User: What surface does this minibinder cover on Cu-Zn superoxide dismutase from Rhabditida?

Target: MSTRAVAVLRNDQGVQGTVYINQEKESDPVVIKGEIKGLTPGFHGFHVHQYGDSTNGCISAGPHFNPFNKTHGGPKDETRHVGDLGNVEADANGVAKFEIVDNLVKIHGTNSVVGRSLVVHAGTDDQGRGEGDKKEESLKTGNAGARFACGVIALAAPQ

Starting binder: QNELARRVKKMSKEEKEQMLKDLLEEAAAKGLIHPPAPYKFDDFDYAELEYEIEENARKLANQ

Predicted structure:
């Protein structure tokens, strides 16, 4: 059975985005496909956060979704949070269009991300590669900066 | 507001965390947000903390 999930990302600064997550079976990779407008050109950290709780903007979304208690990494790293989807890239018009295939994010089973949050950050995720005085935060957040917009991941109507 | 931003940039991470906690508790006491869950700010970088301090201070000032 194919399930679709969706998150709508918005803020009061002109960011608007829609992101779909498709997965056939729990054993299959998810396909995450989306478009986010209103970003500054360049790379923006993009993560699943633990809670679909918007009672205090993106603060109440909590940390990166990390059910296996790992440090922060990029999406192709062996060591990463489940929620560590790397960066999306906004073009010169501030539009990020992307398709991400991921083996750790799920929308079926115990560690489903349905009911959690997607967050796009103001800055670039260094993917755990920060150095010097940035190293400690790199292994927790990727130094991606402010949580710029977020949205609850919910069941999407079927196509 | 700009003066707050300059002051906040000079704070230690621990000072920023405490200030944000105090602002969230004040906002909750005034009914502007739900009472906060136990926040763990150790997953916030400096820029995240600074942004949230400024935004929550603005919300409280606009009550």
């Amino acid at each position: 059975m194919s399930t679709r999930a969706v998150a709508v990302l918005r803020n009061d600064q002109g960011v608007q985005g829609t992101v779909y997550i498709n997965q056939e079976k729990e054993s299959d990779p998810v396909v995450i496909k989306g478009e986010i407008k209103g970003l500054t050109p360049g790379f923006h950290g993009f993560h699943v956060h633990q809670y679909g709780d918007s009672t205090n903007g993106c603060i109440s979304a909590g940390p990166h979704f990390n059910p296996f208690n790992k440090t922060h990494g990029g999406p192709k790293d062996e060591t990463r949070h489940v929620g560590d989807l790397g960066n999306v890239e906004a073009d010169a018009n501030g539009v990020a269009k992307f398709e991400i295939v991921d083996n750790l994010v799920k929308i079926h089973g115990t560690n489903s991300v349905v009911g959690r949050s997607l967050v796009v950050h103001a800055g670039t995720d260094d993917q755990g590669r920060g150095e010097g005085d940035k190293k400690e935060e790199s292994l927790k957040t990727g130094n991606a900066g402010a949580r710029f917009a977020c949205g609850v991941i919910a069941l999407a109507a079927p196509q | 507001q700009n003066e707050l931003a300059r002051r906040v940039k000079k704070m230690s991470k621990e000072e920023k965390e405490q200030m944000l906690k105090d602002l969230l508790e004040e906002a909750a006491a005034k009914g502007l947000i739900h009472p906060p869950a136990p926040y763990k700010f150790d997953d916030f970088d400096y820029a995240e903390l600074e942004y949230e301090i400024e935004e929550n201070a603005r919300k409280l000032a606009n009550q």

Model: It covers mostly loops and short helices, including the target's hydrophobic Ile59 and Pro63, polar Thr55 and Asn56, and charged Glu137 and Arg147. The 63-residue binder meets them with its second and third helices and the loop between. All structures and binding effects here are computed rather than measured, so they may be mistaken.

User: What does L20W/F44W do to the binder?

Model: Predicted affinity falls sharply. Binder Phe44 in the loop originally rests against target Ile59 and Arg147, while Leu20 in the second helix has no stable contact. The variant cannot be placed reliably, and either bulky tryptophan could be responsible.

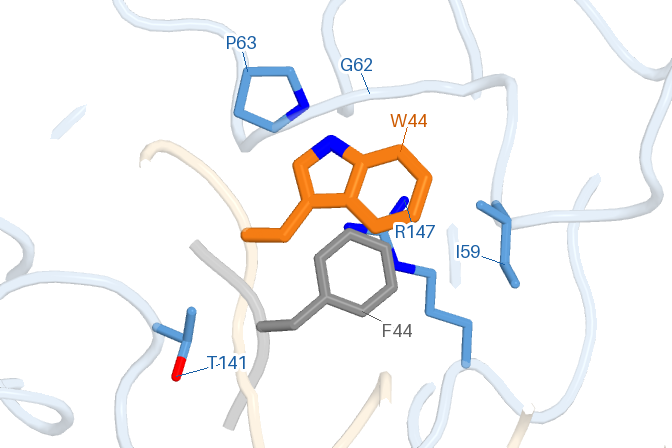
F44W near target Ile59 and Arg147, with the old side chain gray, the new one orange and target residues blue. Dashes in these pictures mark polar contacts in a single prediction; the text goes by what most predictions agree on, which may be fewer bonds.

User: And L24M/F44W/E48F?

Model: Predicted binding is much weaker, with no dependable pose. In the baseline, binder Leu24 touches target Ile59, and Glu48 in the third helix forms a salt bridge with target Arg147. Phenylalanine cannot supply that charge, though the recurring Trp44 is also suspect.

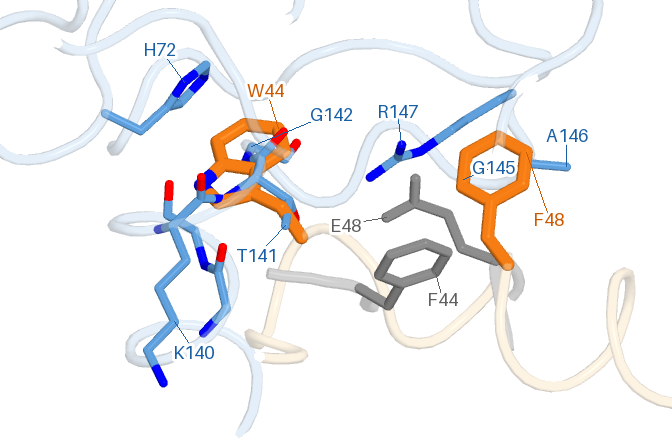
E48F/F44W overlaid on the earlier pose, near target Gly145, Ala146 and Arg147.

User: How about L20H/L24N/A47Y?

Model: It is predicted to bind far worse, and its placement is uncertain. The binder's second helix trades leucines for polar residues, perhaps weakening its packing, while a large ring replaces Ala47, which only grazes target Gly145 and Ala146.

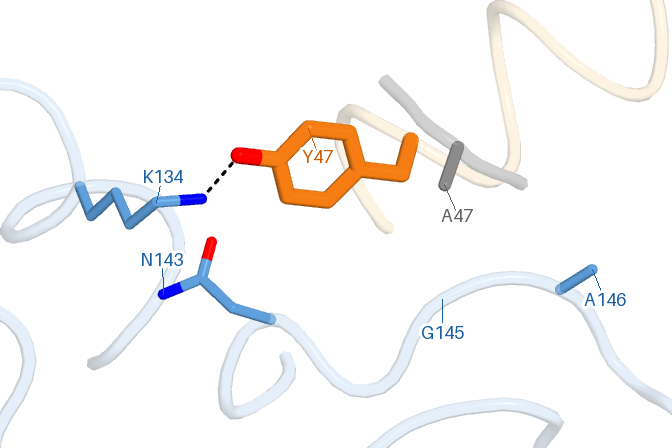
A47Y beside target Gly145 and Ala146.

User: What happens with A37G/Y46H/A47G?

Model: Predicted affinity rises, making this the baseline. Binder Tyr46 lies against target Glu137, and His46 makes a backbone hydrogen bond to it. Loop position 37 still lacks a stable contact, and 47 remains marginal. Binder Glu48 shifts its packing from target Ala146 to Arg147, and binder Glu55 no longer sits near the like-charged target Asp12. Any of these changes could help.

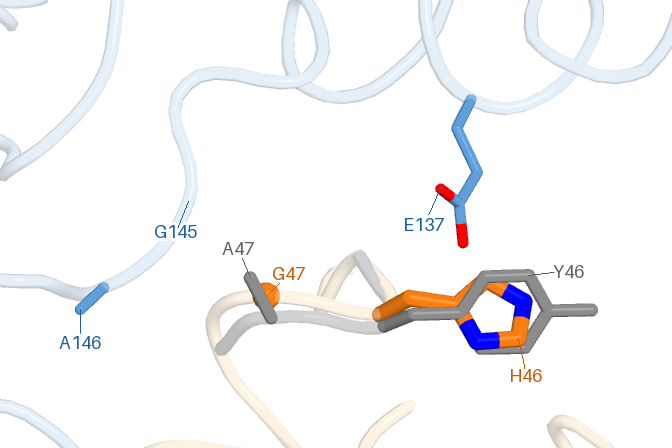
Y46H/A47G with target Glu137, Gly145 and Ala146.

User: What about I33L/P38D/D42A in the loop?

Model: Predicted binding is improved, and these mutations carry forward. Binder Leu33 settles against target Asn56, which Ile33 only brushed. Asp38 and Ala42 hardly reach the target. Binder His34 gains a backbone hydrogen bond to target Asn56, while binder Lys40 and Phe41 now meet target Pro63 and Ile59, respectively, suggesting a better-seated loop.

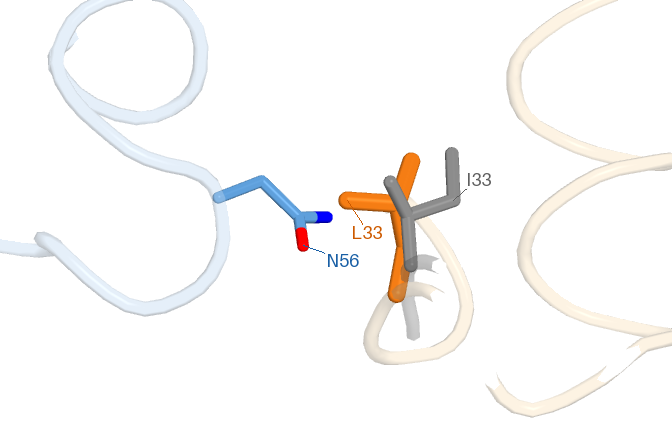
I33L beside target Asn56.

User: How does F44Y/G47Y/E48N fare?

Model: Predicted affinity is far lower, and no reliable complex emerges. In the baseline, binder Phe44 fits against target Ile59, Gly62 and Arg147, and binder Glu48 pairs with that arginine. Losing the charge may matter, as may the added hydroxyl at 44 or bulk at 47.

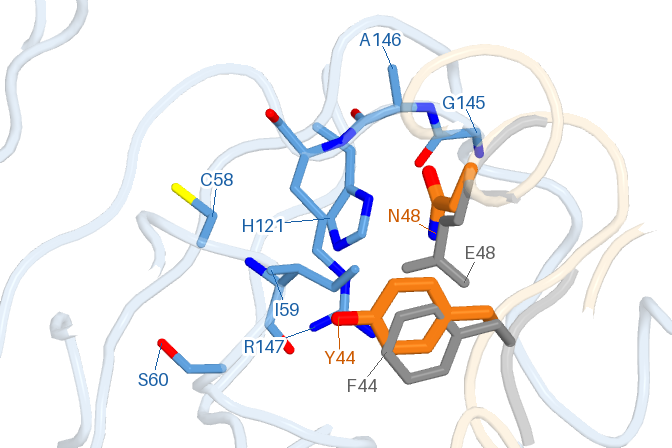
F44Y/E48N overlaid on the earlier pose, near target Ile59 and Arg147.

User: And F41P/F44L/E52S?

Model: Predicted binding is greatly reduced. Binder position 41 loses target Ile59, and Leu44 keeps Ile59 but gives up target Gly62 and Arg147, perhaps because it lacks a broad ring. Ser52 touches Ile59 as glutamate did. Hydrogen bonds to target Asn56 now come from binder Asn56 and Lys59 instead of His34 and Tyr39.

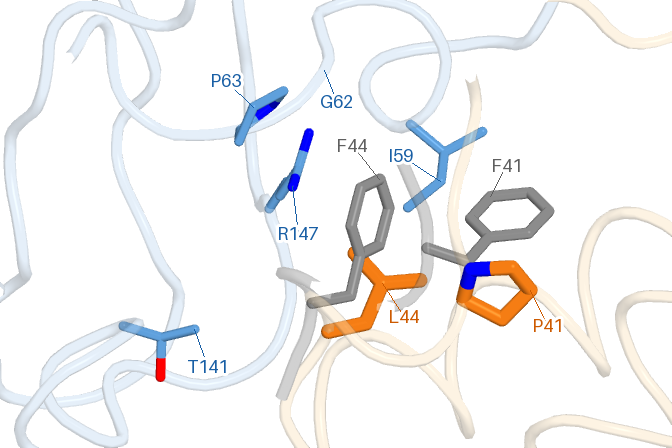
F44L/F41P with target Ile59, Gly62 and Arg147.

User: What does H46F/Y51T/E52L do in the third helix?

Model: The variant is predicted to bind much worse. In the baseline, binder His46 contacts target Glu137, binder Glu52 meets target Ile59, and binder Tyr51 hydrogen-bonds to target Gln13 while covering Ala146. Threonine is probably too short for that role, but the pose is too uncertain to tell.

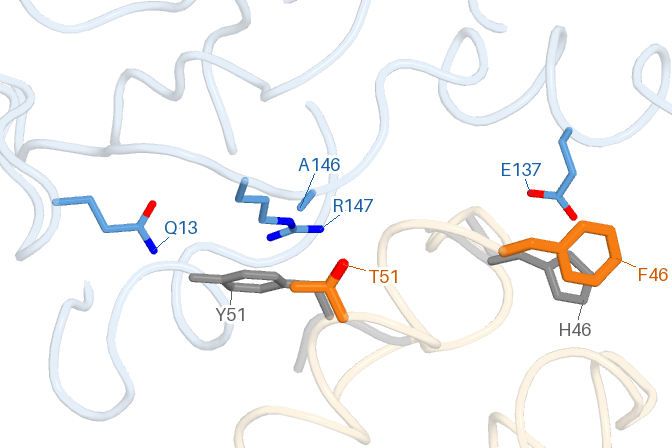
Y51T/H46F with target Gln13, Glu137 and Ala146.

User: What comes of H34S/A42W?

Model: Predicted affinity falls steeply. Binder Trp42 reaches target Ile59 and Gly62, whereas alanine only skimmed Lys140. However, Ser34 loses the backbone bond to target Asn56 and most contact with Thr55. Binder Tyr39 lets go of target Asn56 and Ile59, and binder Lys40 leaves target Pro63, so the new ring may displace its neighbors.

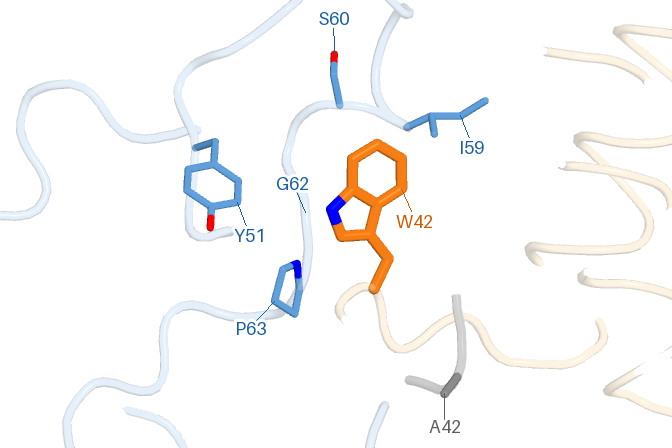
A42W near target Ile59 and Gly62, with the old binder overlaid on the new pose.

User: And the round with L24H/A42L/Y51W?

Model: Predicted binding is far weaker, with no trustworthy placement. Binder Leu24 and Ala42 have only glancing contacts in the baseline. Tryptophan at binder position 51 lacks tyrosine's hydroxyl and might forfeit the bond to target Gln13, but its effect is not isolated.

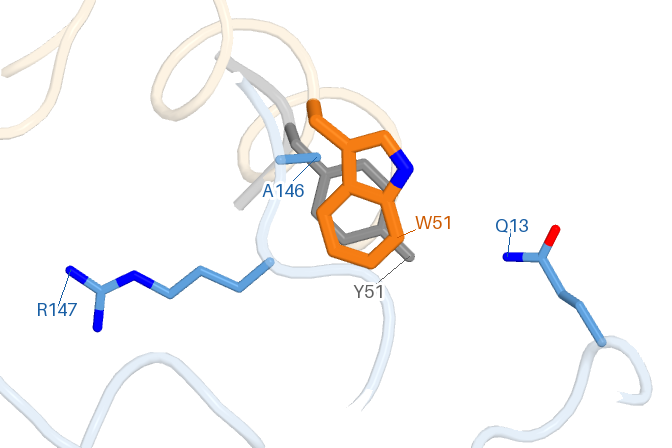
Y51W near target Gln13 and Ala146.

User: What about L33Y/H34F/Y39L?

Model: Much lower affinity is predicted. In the baseline, binder Leu33 and His34 cover target Asn56 and Thr55, while binder Tyr39 hydrogen-bonds to that asparagine and lies against target Ile59 and Ser60. The replacements make only faint contact. Binder Lys40, Phe41 and Phe44 also lose packing, suggesting that the loop loosens.

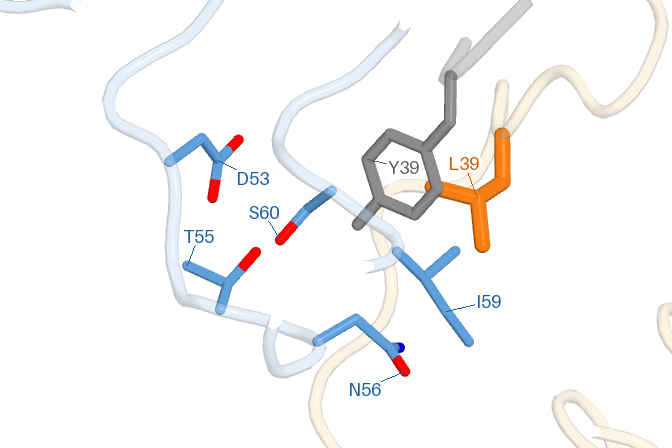
Y39L with target Asn56, Ile59 and Ser60.

User: How does L24M/A27L do in the second helix?

Model: Predicted binding is stronger, and this becomes the baseline. Binder Leu24 by now only grazes target Ile59, whereas the longer, flexible methionine nestles against target Asn56 and Ile59. Position 27 has no stable target contact before or after, though leucine could support the helix. The earlier loss with L24M therefore probably reflects its companion mutations.

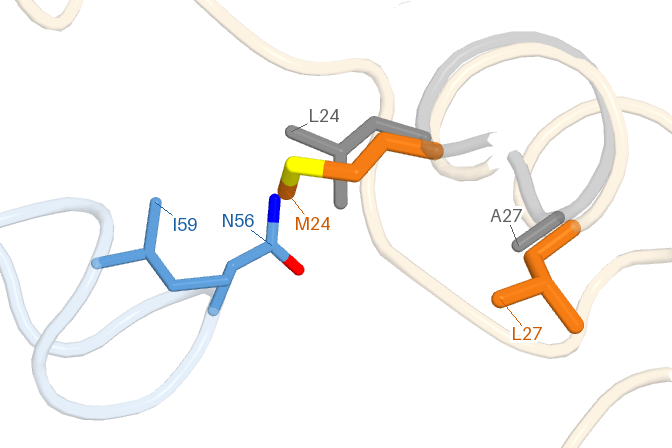
L24M/A27L with target Asn56 and Ile59.

User: And E17V/A42D/E52D/N56L?

Model: This is predicted to bind better, so the mutations are kept. Binder Leu56 sits against target Ile59, which asparagine scarcely reached, and that hydrophobic match is a plausible cause. Binder Asp52 retains the Ile59 contact, the restored Asp42 skims target Lys140 as alanine did, and position 17 stays off the interface.

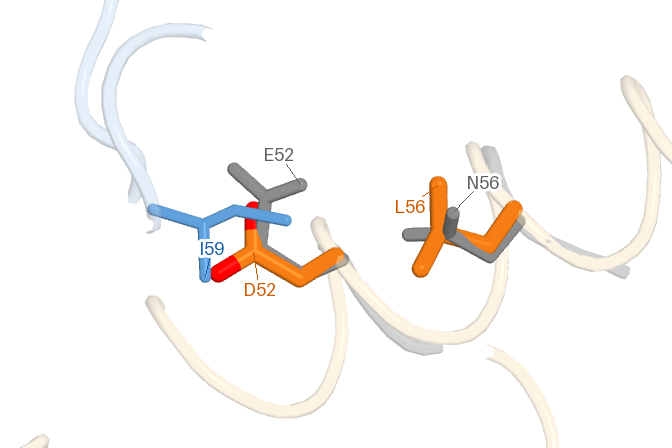
E52D/N56L around target Ile59.

User: What happens with H34E/F44Y/D45A?

Model: Predicted binding is heavily reduced. Binder Glu34 preserves histidine's contacts, which points toward the other mutations. Tyr44 keeps target Arg147 and hydrogen-bonds to the backbone of target Ile59, but leaves Gly62. In the binder's loop, Ala45 loses aspartate's hydrogen bond to target Thr141 and its contact with Glu137.

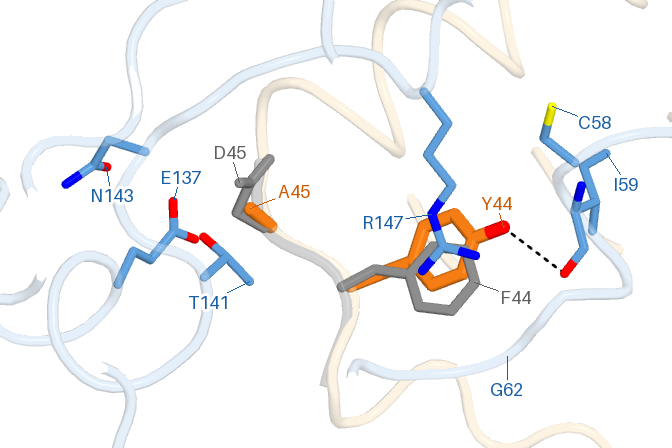
F44Y/D45A with target Ile59, Thr141 and Arg147.

User: How about L33I/F41L/D43W?

Model: Predicted affinity is lower. Binder Trp43 keeps aspartate's contact with target Pro63 and adds target Tyr51, Gly62 and a backbone hydrogen bond to Arg147. Yet binder Ile33 hardly meets target Asn56, binder Tyr39 stops bonding to it, and binder Leu41 and Met24 lose target Ile59. Those losses seem to outweigh the gains.

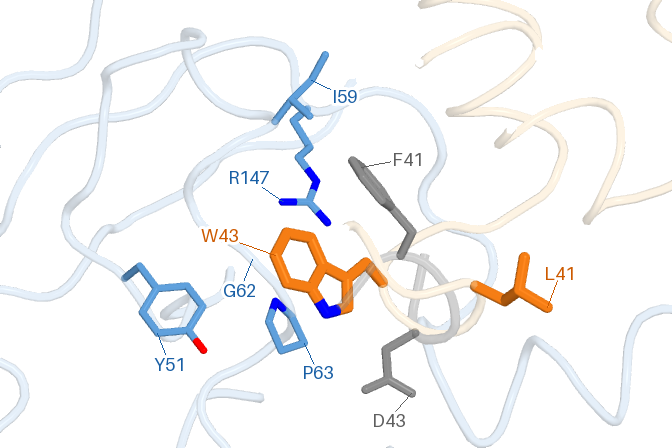
D43W/F41L with target Tyr51, Ile59 and Pro63.

User: And M24A/H34S/D38W/K40W?

Model: Far weaker binding is predicted. Binder Trp40 extends from target Pro63 to Tyr51, Gly62 and the Ile59 backbone, and binder Ser34 hydrogen-bonds to target Thr55 and Asn56. Trp38 finds no lasting partner. Meanwhile, binder Ala24 and Tyr39 both lose target Asn56 and Ile59, again suggesting that new aromatic contacts do not replace this patch.

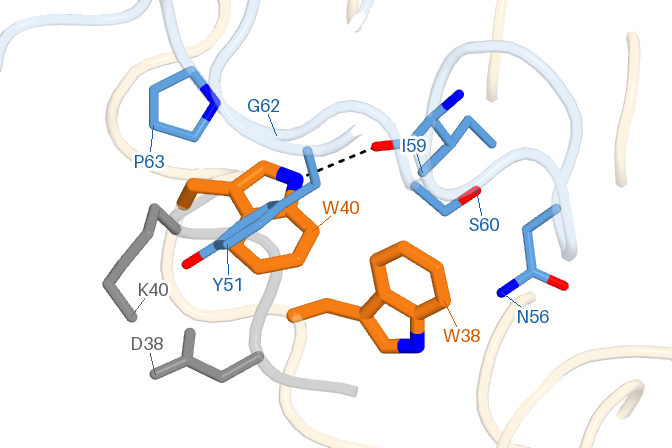
K40W/D38W with target Tyr51, Ile59, Gly62 and Pro63.

User: What does Y39L/D45L do?

Model: Predicted affinity falls a long way, leaving the binding arrangement unresolved. In the baseline, binder Tyr39 and Asp45 hydrogen-bond to target Asn56 and Thr141, respectively. Leucine side chains cannot form such bonds, which may explain the loss.

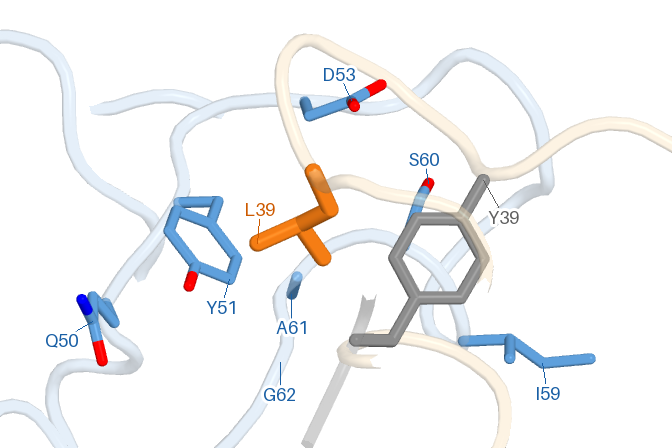
Y39L overlaid on the earlier pose, near target Ile59 and Ser60.

User: What about L33K/D43E/H46N?

Model: Predicted binding is essentially unchanged, so the baseline stays. Binder Glu43 still meets target Pro63, and binder Asn46 keeps histidine's contacts with target Glu137 while adding a hydrogen bond. That gain may be offset because binder Lys33 only brushes target Asn56 and binder Glu55 again approaches target Asp12.

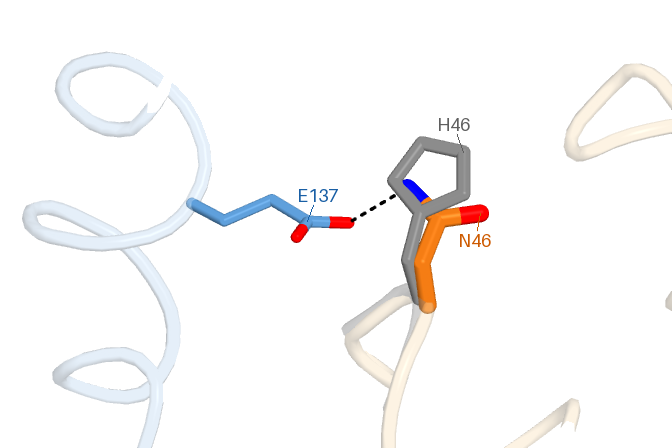
H46N beside target Glu137.

User: Which design comes out best overall?

Model: The one carrying E17V/L24M/A27L/I33L/A37G/P38D/Y46H/A47G/E52D/N56L. It is predicted to bind far better than the start, with a confidently modelled interface.

Final binder: QNELARRVKKMSKEEKVQMLKDLMEELAAKGLLHPPGDYKFDDFDHGELEYDIEELARKLANQ

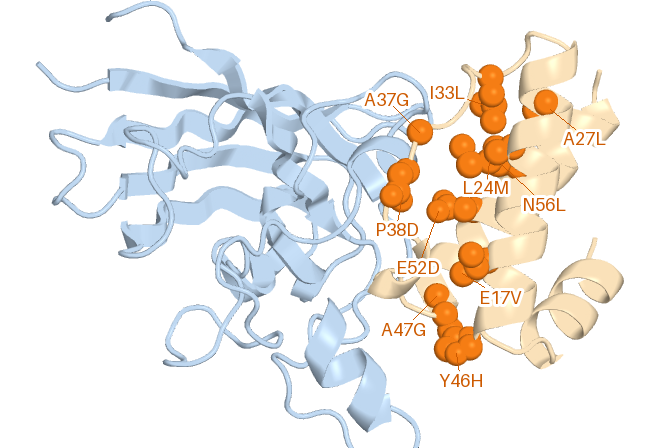
The final complex, with the target pale blue, the binder pale orange and side chains that differ from the start as orange spheres.

User: What does this target want from a binder?

Model: The predictions favor surrounding target Ile59 with hydrophobic side chains, here binder Met24, Tyr39, Phe41 and Leu56. Target Asn56 suits packing from binder Leu33 and hydrogen bonds from Tyr39 and the backbone at 34. At target Arg147, they favor binder Phe44 for its flat ring and Glu48 for its opposite charge. Binder Asp45, histidine or asparagine at 46, and Tyr51 supply hydrogen bonds to target Thr141, Glu137 and Gln13, respectively.

Because mutations come in groups, these individual preferences are inferences. Still, the predictions argue against replacing binder Tyr39, Phe41, Phe44 or Tyr51, removing the acids at 45 and 48, or adding loop tryptophans at the expense of contacts around target Asn56 and Ile59.